# Antibody Fv variants against a Pseudomonas transcriptional regulator

Target, a transcriptional regulator from Pseudomonas (possibly a single domain): MNRALQVCGNNQSELARRCGVKQPHVWKWLKAGRVPTERVLAVSRASGGTVLPHELRPDLSDIFPAPLVGIASAA

Starting Fv, numbered sequentially along each chain: VH: EVKLVESGEGLVKPGGSLKLSCAASGFTFGDYHMSWVRQTPEKRLDWVAYINNFGNVIYYADTVKGRFTISRDNARNTLYLQMSSLKSEDTAMYYCTRIEIGPYELAMDVWGTGTTVTVSS VL: DIVMTQSQKFMSTSVGDRVSVTCKASQNIYDFLAWYQQKSGQSPKVVIYSASYRYSGVPDRFTGSGSGTDFTLTISNVQSEDLAEYFCHQLFGRSWTFGGGTKLEIK

All structures and changes in binding were computed, and none was confirmed by measurement.

## 1. Light-chain Gly93

The CDR-L3 replacement p.Gly93Pro was predicted to be deleterious. Neither this mutant nor the starting design could be placed reliably on the target, so contacts offered no explanation. The starting design remained the reference.

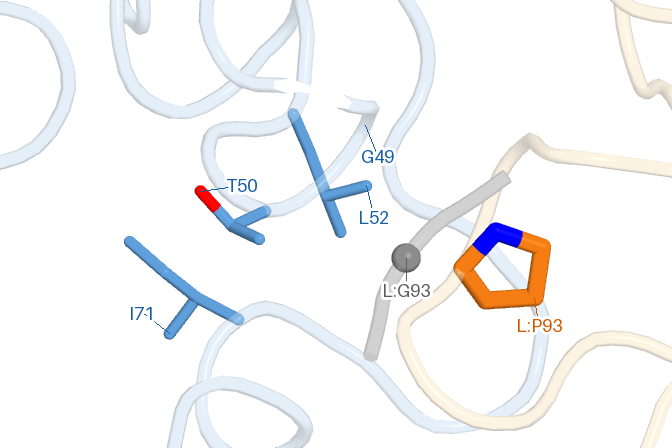
Light-chain p.Gly93Pro (old side chain gray, new orange) with target Gly49, Thr50, Leu52 and Ile71 (blue). Only one of the repeated predictions is pictured each time, with dashes for its possible hydrogen bonds; some don't hold up in repeat predictions, and the text doesn't count them.

## 2. Heavy-chain His33

In CDR-H1, p.His33Asp was expected to enhance affinity greatly. A well-defined complex emerged, in which Asp33 formed a salt bridge with Arg18 on a target helix. This charge pairing probably anchored the Fv, and the mutant became the reference.

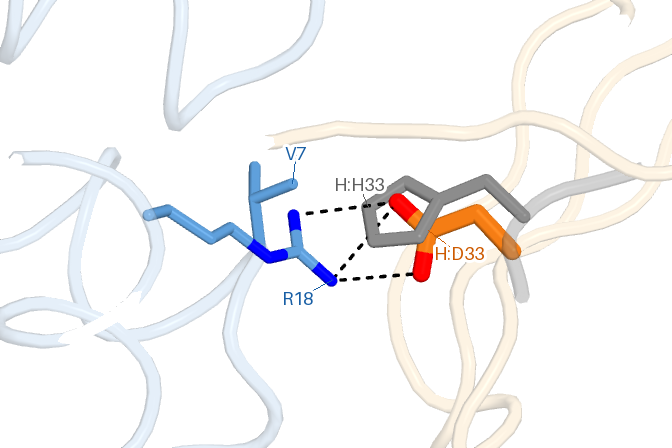
Heavy-chain p.His33Asp with target Val7 and Arg18.

## 3. Light-chain Arg94

The CDR-L3 replacement p.Arg94Ile was predicted to be neutral. Arg94 had rested on target Thr50, close to the like charge of target Arg3. Isoleucine removed that charge and extended the packing to target Ala72 and Ser73, yet these apparent gains brought no advantage. The reference was retained.

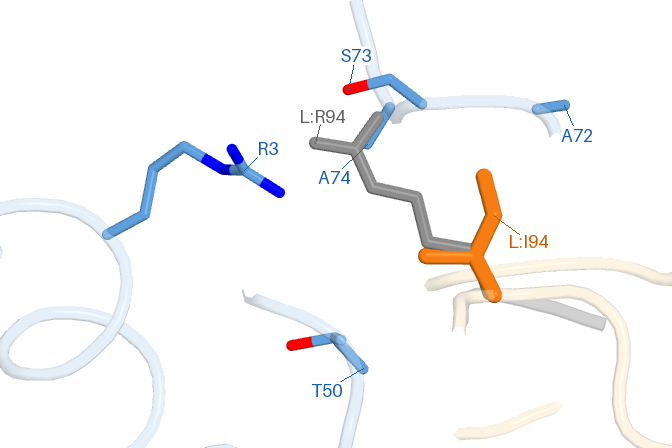
Light-chain p.Arg94Ile with target Arg3, Thr50, Ala72, Ser73 and Ala74.

## 4. Light-chain Gln27

Affinity was expected to change little with p.Gln27Tyr in CDR-L1. A hydrogen bond to the backbone of target Leu68 gave way to ring packing against target Pro67 and Ile71, perhaps an even exchange. Gln27 was kept.

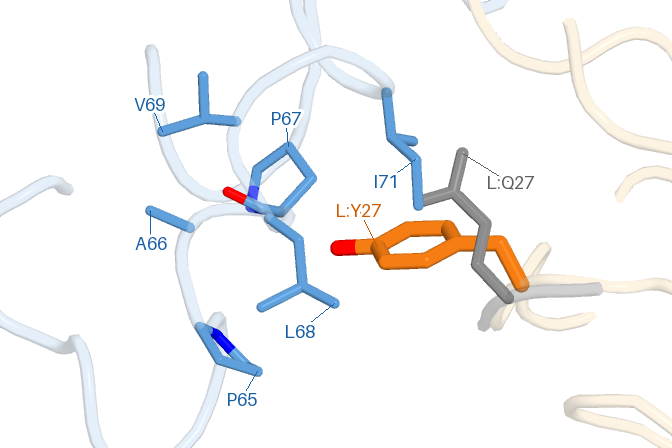
Light-chain p.Gln27Tyr with target Pro67, Leu68, Ile71 and neighboring residues.

## 5. Heavy-chain Ile101

The CDR-H3 replacement p.Ile101Leu was computed to be unfavorable. Leucine preserved the backbone hydrogen bond to target Arg17 and the packing on Arg18, but met target Gly48 instead of Ala46. The β-branched isoleucine, which was retained, may have fitted these helices better.

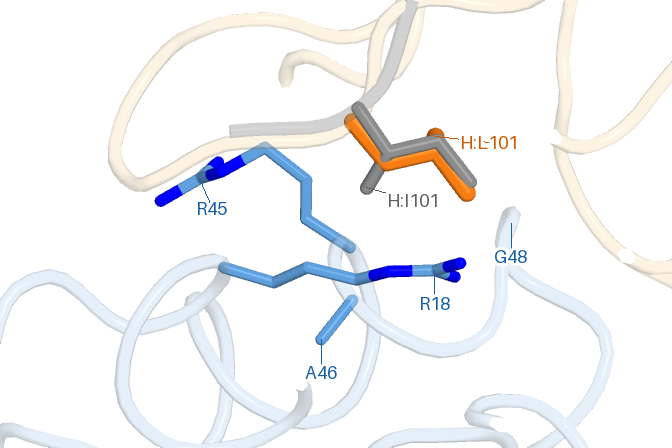
Heavy-chain p.Ile101Leu with target Arg18, Arg45, Ala46 and Gly48.

## 6. Heavy-chain Tyr50 and Leu106, light-chain Arg94

Together, heavy-chain p.Tyr50Arg (CDR-H2), heavy-chain p.Leu106Phe (CDR-H3) and light-chain p.Arg94Ile were predicted to be beneficial. Whereas Tyr50 had only grazed target Val7, Arg50 hydrogen-bonded to the backbone of target Gly48. Phe106 kept leucine's contacts with target Arg45 and Gly48 and added Gly49. Ile94 packed as in mutant 3 and also formed a backbone hydrogen bond with target Ala72, while heavy-chain Asn52 and Val57 lost target contacts.

Because p.Arg94Ile alone had been neutral, the heavy-chain replacements probably contributed, although their effects could not be separated. All three entered the reference.

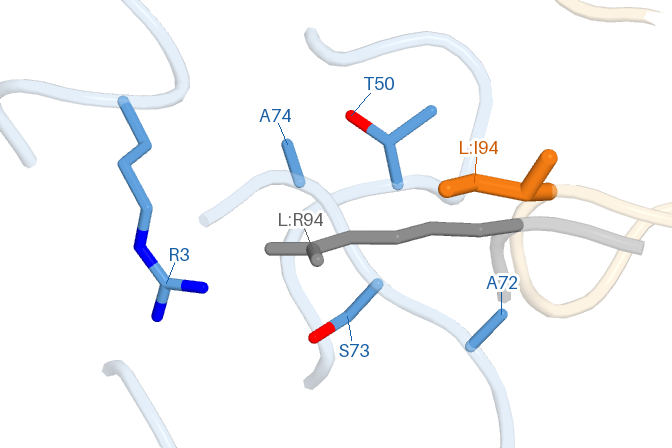
Light-chain p.Arg94Ile with target Arg3, Thr50, Ala72, Ser73 and Ala74.

## 7. Heavy-chain Gly102 and Phe106, light-chain Tyr30

Combining heavy-chain p.Gly102Asp and p.Phe106Gln (CDR-H3) with light-chain p.Tyr30Met (CDR-L1) was expected to reduce affinity sharply. No reliable binding mode remained. Gly102 had made only marginal contact, but Phe106 had covered target Arg45, Gly48 and Gly49, and Tyr30 had covered target Leu41, Pro53 and Phe64. Losing both rings was a plausible cause, though no single replacement could be blamed. None was kept.

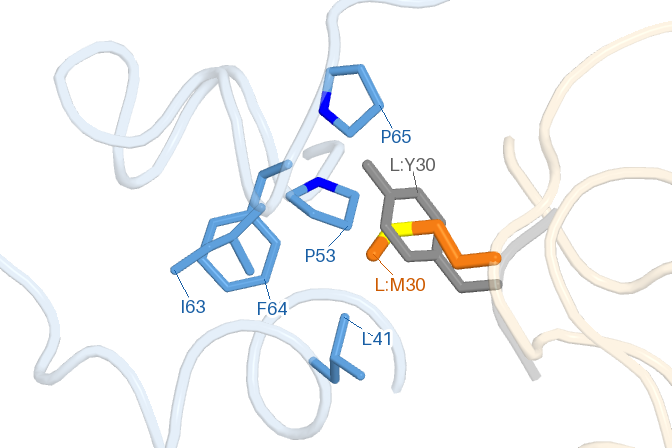
Light-chain p.Tyr30Met with target Leu41, Pro53, Ile63, Phe64 and Pro65.

## 8. Heavy-chain Asn53

In CDR-H2, p.Asn53Ser was computed to be favorable. Asparagine had brushed target Glu14 and Arg18, whereas the smaller serine made no persistent contact. Packing elsewhere was both gained and lost, leaving no clear explanation. This mutant became the reference.

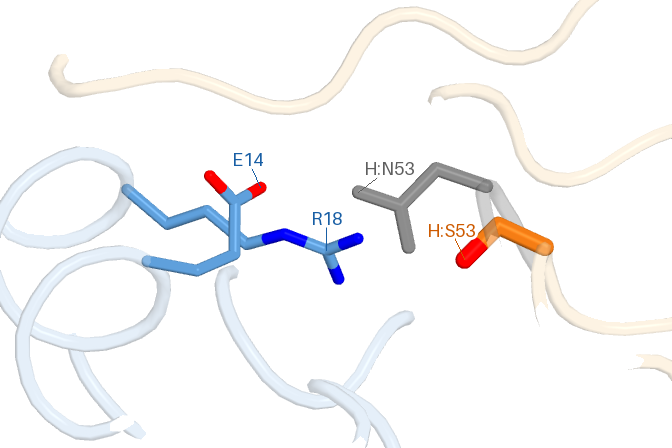
Heavy-chain p.Asn53Ser with target Glu14 and Arg18.

## 9. Heavy-chain Tyr104

The CDR-H3 replacement p.Tyr104Phe was predicted to be neutral. Either ring only skimmed target Arg45, suggesting that the hydroxyl contributed little. The reference was unchanged.

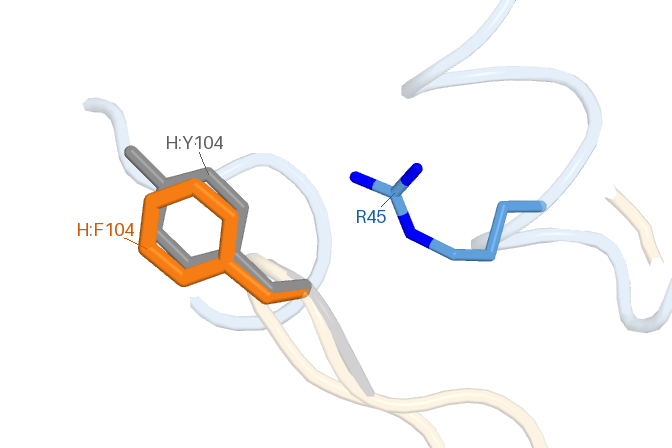
Heavy-chain p.Tyr104Phe with target Arg45.

## 10. Light-chain Phe92

For p.Phe92Tyr in CDR-L3, essentially unchanged affinity was expected. Tyrosine maintained the packing on target Leu52 and Pro53 and also reached Ile71, but the added polar group apparently offered this nonpolar patch no net gain. Phe92 stayed in the reference.

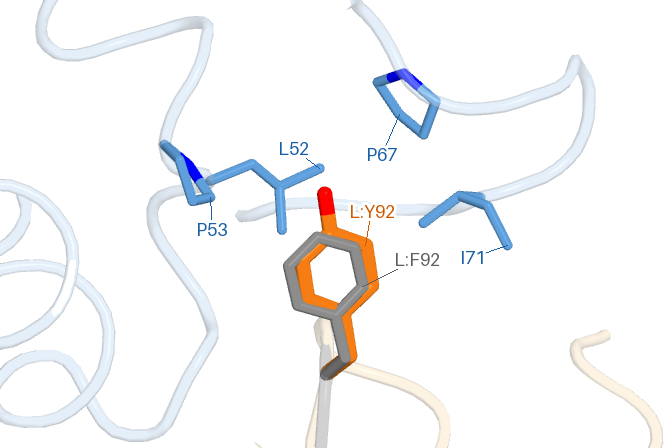
Light-chain p.Phe92Tyr with target Leu52, Pro53, Pro67 and Ile71.

## 11. Heavy-chain Ile101

The replacement p.Ile101Trp was predicted to be deleterious. Tryptophan contacted target Arg18 and Gly48, but lost the backbone hydrogen bond to Arg17 and the packing on Arg45 and Ala46. Heavy-chain Pro103 and Phe106 also lost contacts, and a new salt bridge from heavy-chain Glu100 to target Arg17 did not compensate. The bulky indole probably displaced CDR-H3, and Ile101 was retained.

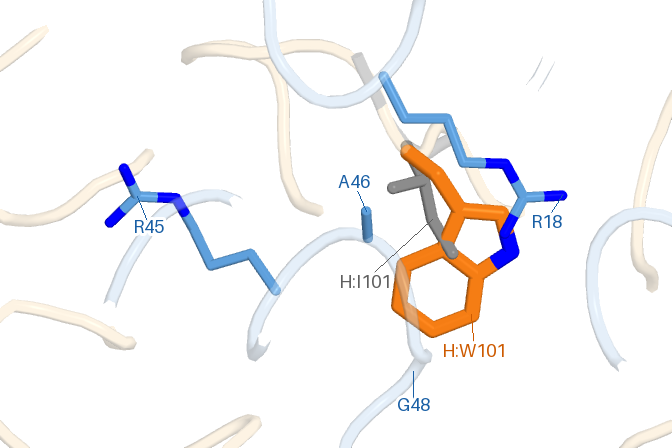
Heavy-chain p.Ile101Trp with target Arg18, Arg45, Ala46 and Gly48.

## 12. Heavy-chain Val57

In CDR-H2, p.Val57Asn was computed to have little effect. Valine had packed against target Val7, while the polar asparagine made only glancing contact with Val7 and Thr50. This packing therefore appeared dispensable. The reference was kept.

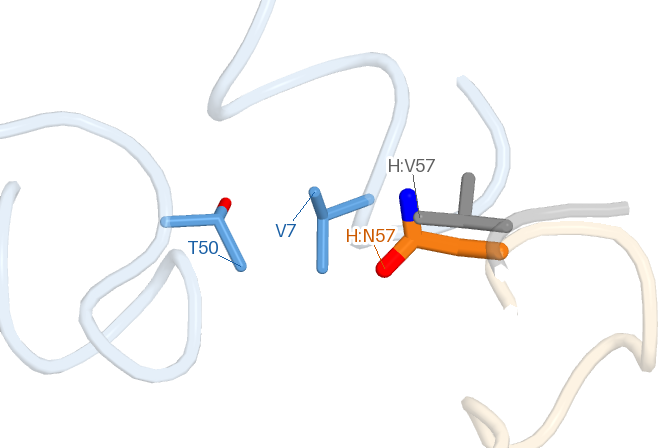
Heavy-chain p.Val57Asn with target Val7 and Thr50.

## 13. Light-chain Gly93

The replacement p.Gly93Ser was expected to reduce affinity. Glycine had formed a backbone-to-backbone hydrogen bond with target Gly49, whereas serine held no lasting contact. Heavy-chain Phe106 also lost target Gly49, and light-chain Gln27 lost target Leu68. Together with the proline result, this suggested a need for glycine's small size or flexibility. Gly93 was retained.

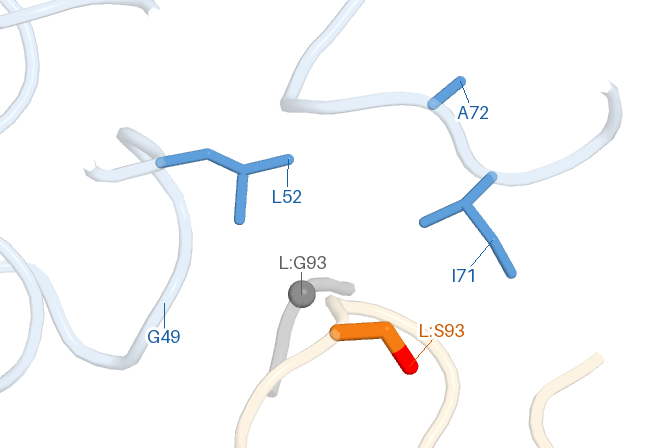
Light-chain p.Gly93Ser with target Gly49, Leu52, Ile71 and Ala72.

## 14. Heavy-chain Asp33 and Arg50, light-chain Tyr30

A mutant carrying heavy-chain p.Asp33His and p.Arg50Lys with light-chain p.Tyr30Thr was computed to be strongly unfavorable. The Fv no longer had a dependable placement, having given up the residues that paired with target Arg18, bonded to Gly48 and covered Leu41, Pro53 and Phe64. Mutant 2 implicated the return to His33, but the other replacements may also have contributed. None was adopted.

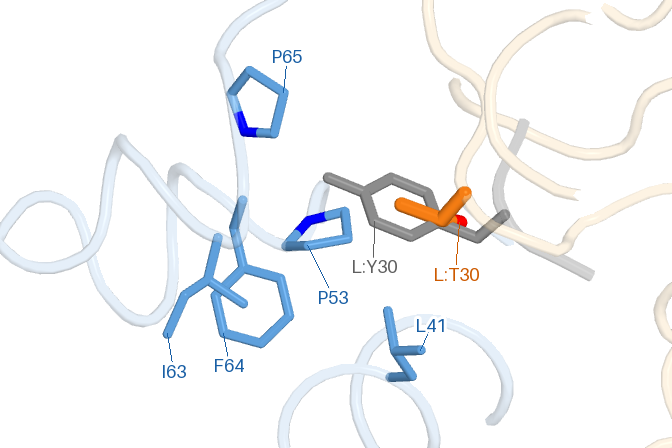
Light-chain p.Tyr30Thr with target Leu41, Pro53, Ile63, Phe64 and Pro65.

## 15. Heavy-chain Asp33

The replacement p.Asp33Glu was predicted to be neutral. The longer glutamate preserved the salt bridge with target Arg18, suggesting that charge mattered more than length. Asp33 remained in the reference.

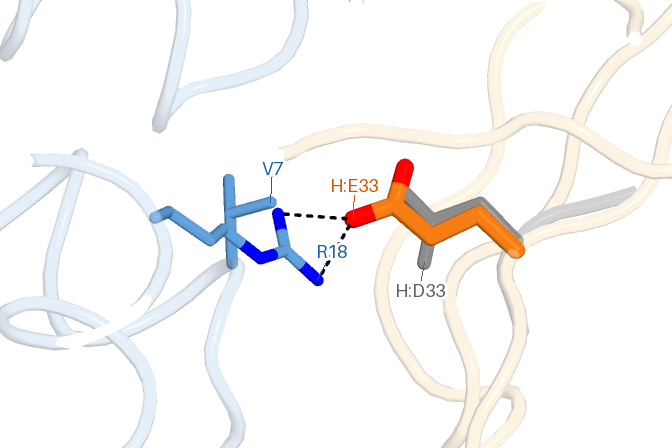
Heavy-chain p.Asp33Glu with target Val7 and Arg18.

## 16. Light-chain Phe92

Enhanced affinity was expected from p.Phe92Leu. Leucine kept target Leu52 and exchanged Pro53 for Ile71. Light-chain Phe32 and Ile94 regained packing on target Leu41 and Thr50, respectively, and the Gln27 hydrogen bond moved from target Leu68 to Val69. Since tyrosine had also reached Ile71 without benefit, leucine's smaller size may have let the light chain settle better. This mutant became the reference.

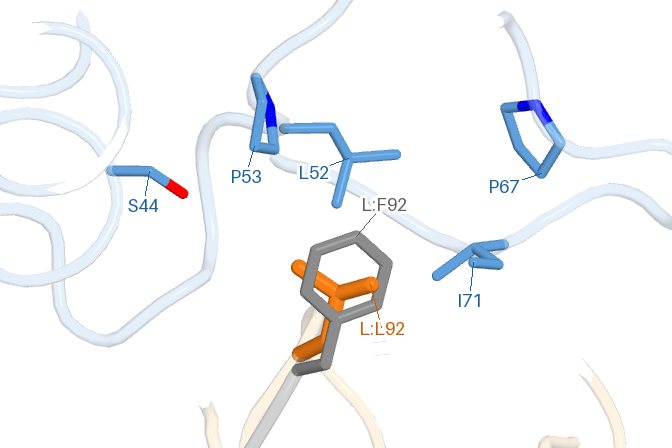
Light-chain p.Phe92Leu with target Ser44, Leu52, Pro53, Pro67 and Ile71.

## 17. Light-chain Tyr30

In CDR-L1, p.Tyr30Arg was predicted to be highly deleterious. Arginine still contacted target Leu41 and Phe64 and gained a hydrogen bond to the Ile63 backbone, but lost Pro53. Light-chain Phe32 also lost target Leu41. A flexible, charged side chain was probably a poor substitute for a ring on this hydrophobic patch. Tyr30 was kept.

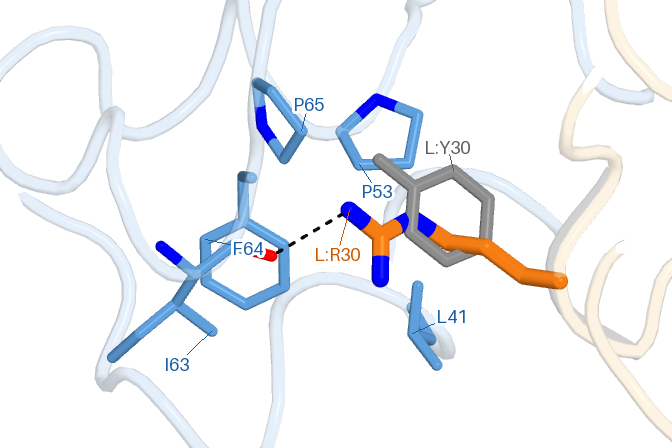
Light-chain p.Tyr30Arg with target Leu41, Pro53, Ile63, Phe64 and Pro65.

## 18. Heavy-chain Arg50

The CDR-H2 replacement p.Arg50Gln was expected to reduce affinity substantially. Glutamine scarcely reached target Gly48 and lost the hydrogen bond to its backbone, which new contacts from heavy-chain Tyr59 and light-chain Gln27 did not offset. Arginine's reach and guanidinium group appeared important, and it was retained.

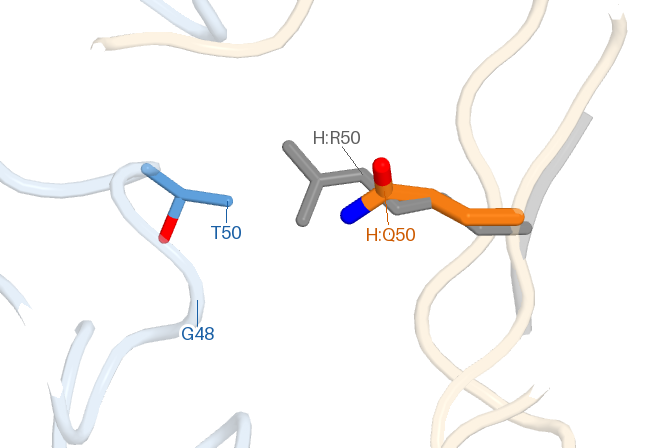
Heavy-chain p.Arg50Gln with target Gly48 and Thr50.

## Final design and target preferences

Mutant 16 was the best design overall, with a confidently modelled interface and far better predicted binding than the starting Fv. It carried heavy-chain p.His33Asp, p.Tyr50Arg, p.Asn53Ser and p.Leu106Phe, and light-chain p.Phe92Leu and p.Arg94Ile.

Final sequence: VH: EVKLVESGEGLVKPGGSLKLSCAASGFTFGDYDMSWVRQTPEKRLDWVARINSFGNVIYYADTVKGRFTISRDNARNTLYLQMSSLKSEDTAMYYCTRIEIGPYEFAMDVWGTGTTVTVSS VL: DIVMTQSQKFMSTSVGDRVSVTCKASQNIYDFLAWYQQKSGQSPKVVIYSASYRYSGVPDRFTGSGSGTDFTLTISNVQSEDLAEYFCHQLLGISWTFGGGTKLEIK

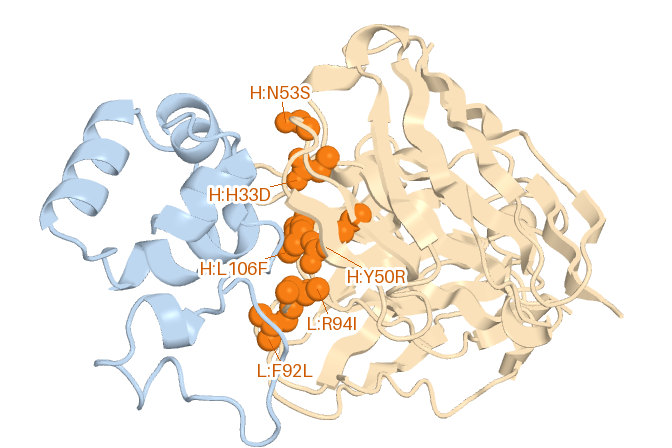
The final complex, with the target pale blue, the Fv pale orange and side chains differing from the start as orange spheres.

In the heavy chain, the predictions favored an acidic residue at 33 facing target Arg18, arginine at 50 reaching the target Gly48 backbone, and isoleucine at 101 against target Arg18, Arg45 and Ala46. Serine was preferred to asparagine at 53, while Phe106 was supported only in combination.

In the light chain, they favored tyrosine at 30 over target Leu41, Pro53 and Phe64, leucine at 92 against target Leu52 and Ile71, and glycine at 93 beside target Gly49. Ile94 was neutral alone. Light-chain Asp31 and Phe32 also engaged target Arg45, by salt bridge and packing respectively, but were never varied.

The predictions argued against histidine at heavy-chain 33, glutamine at 50 and leucine or tryptophan at 101, and against arginine at light-chain 30 and serine or proline at 93.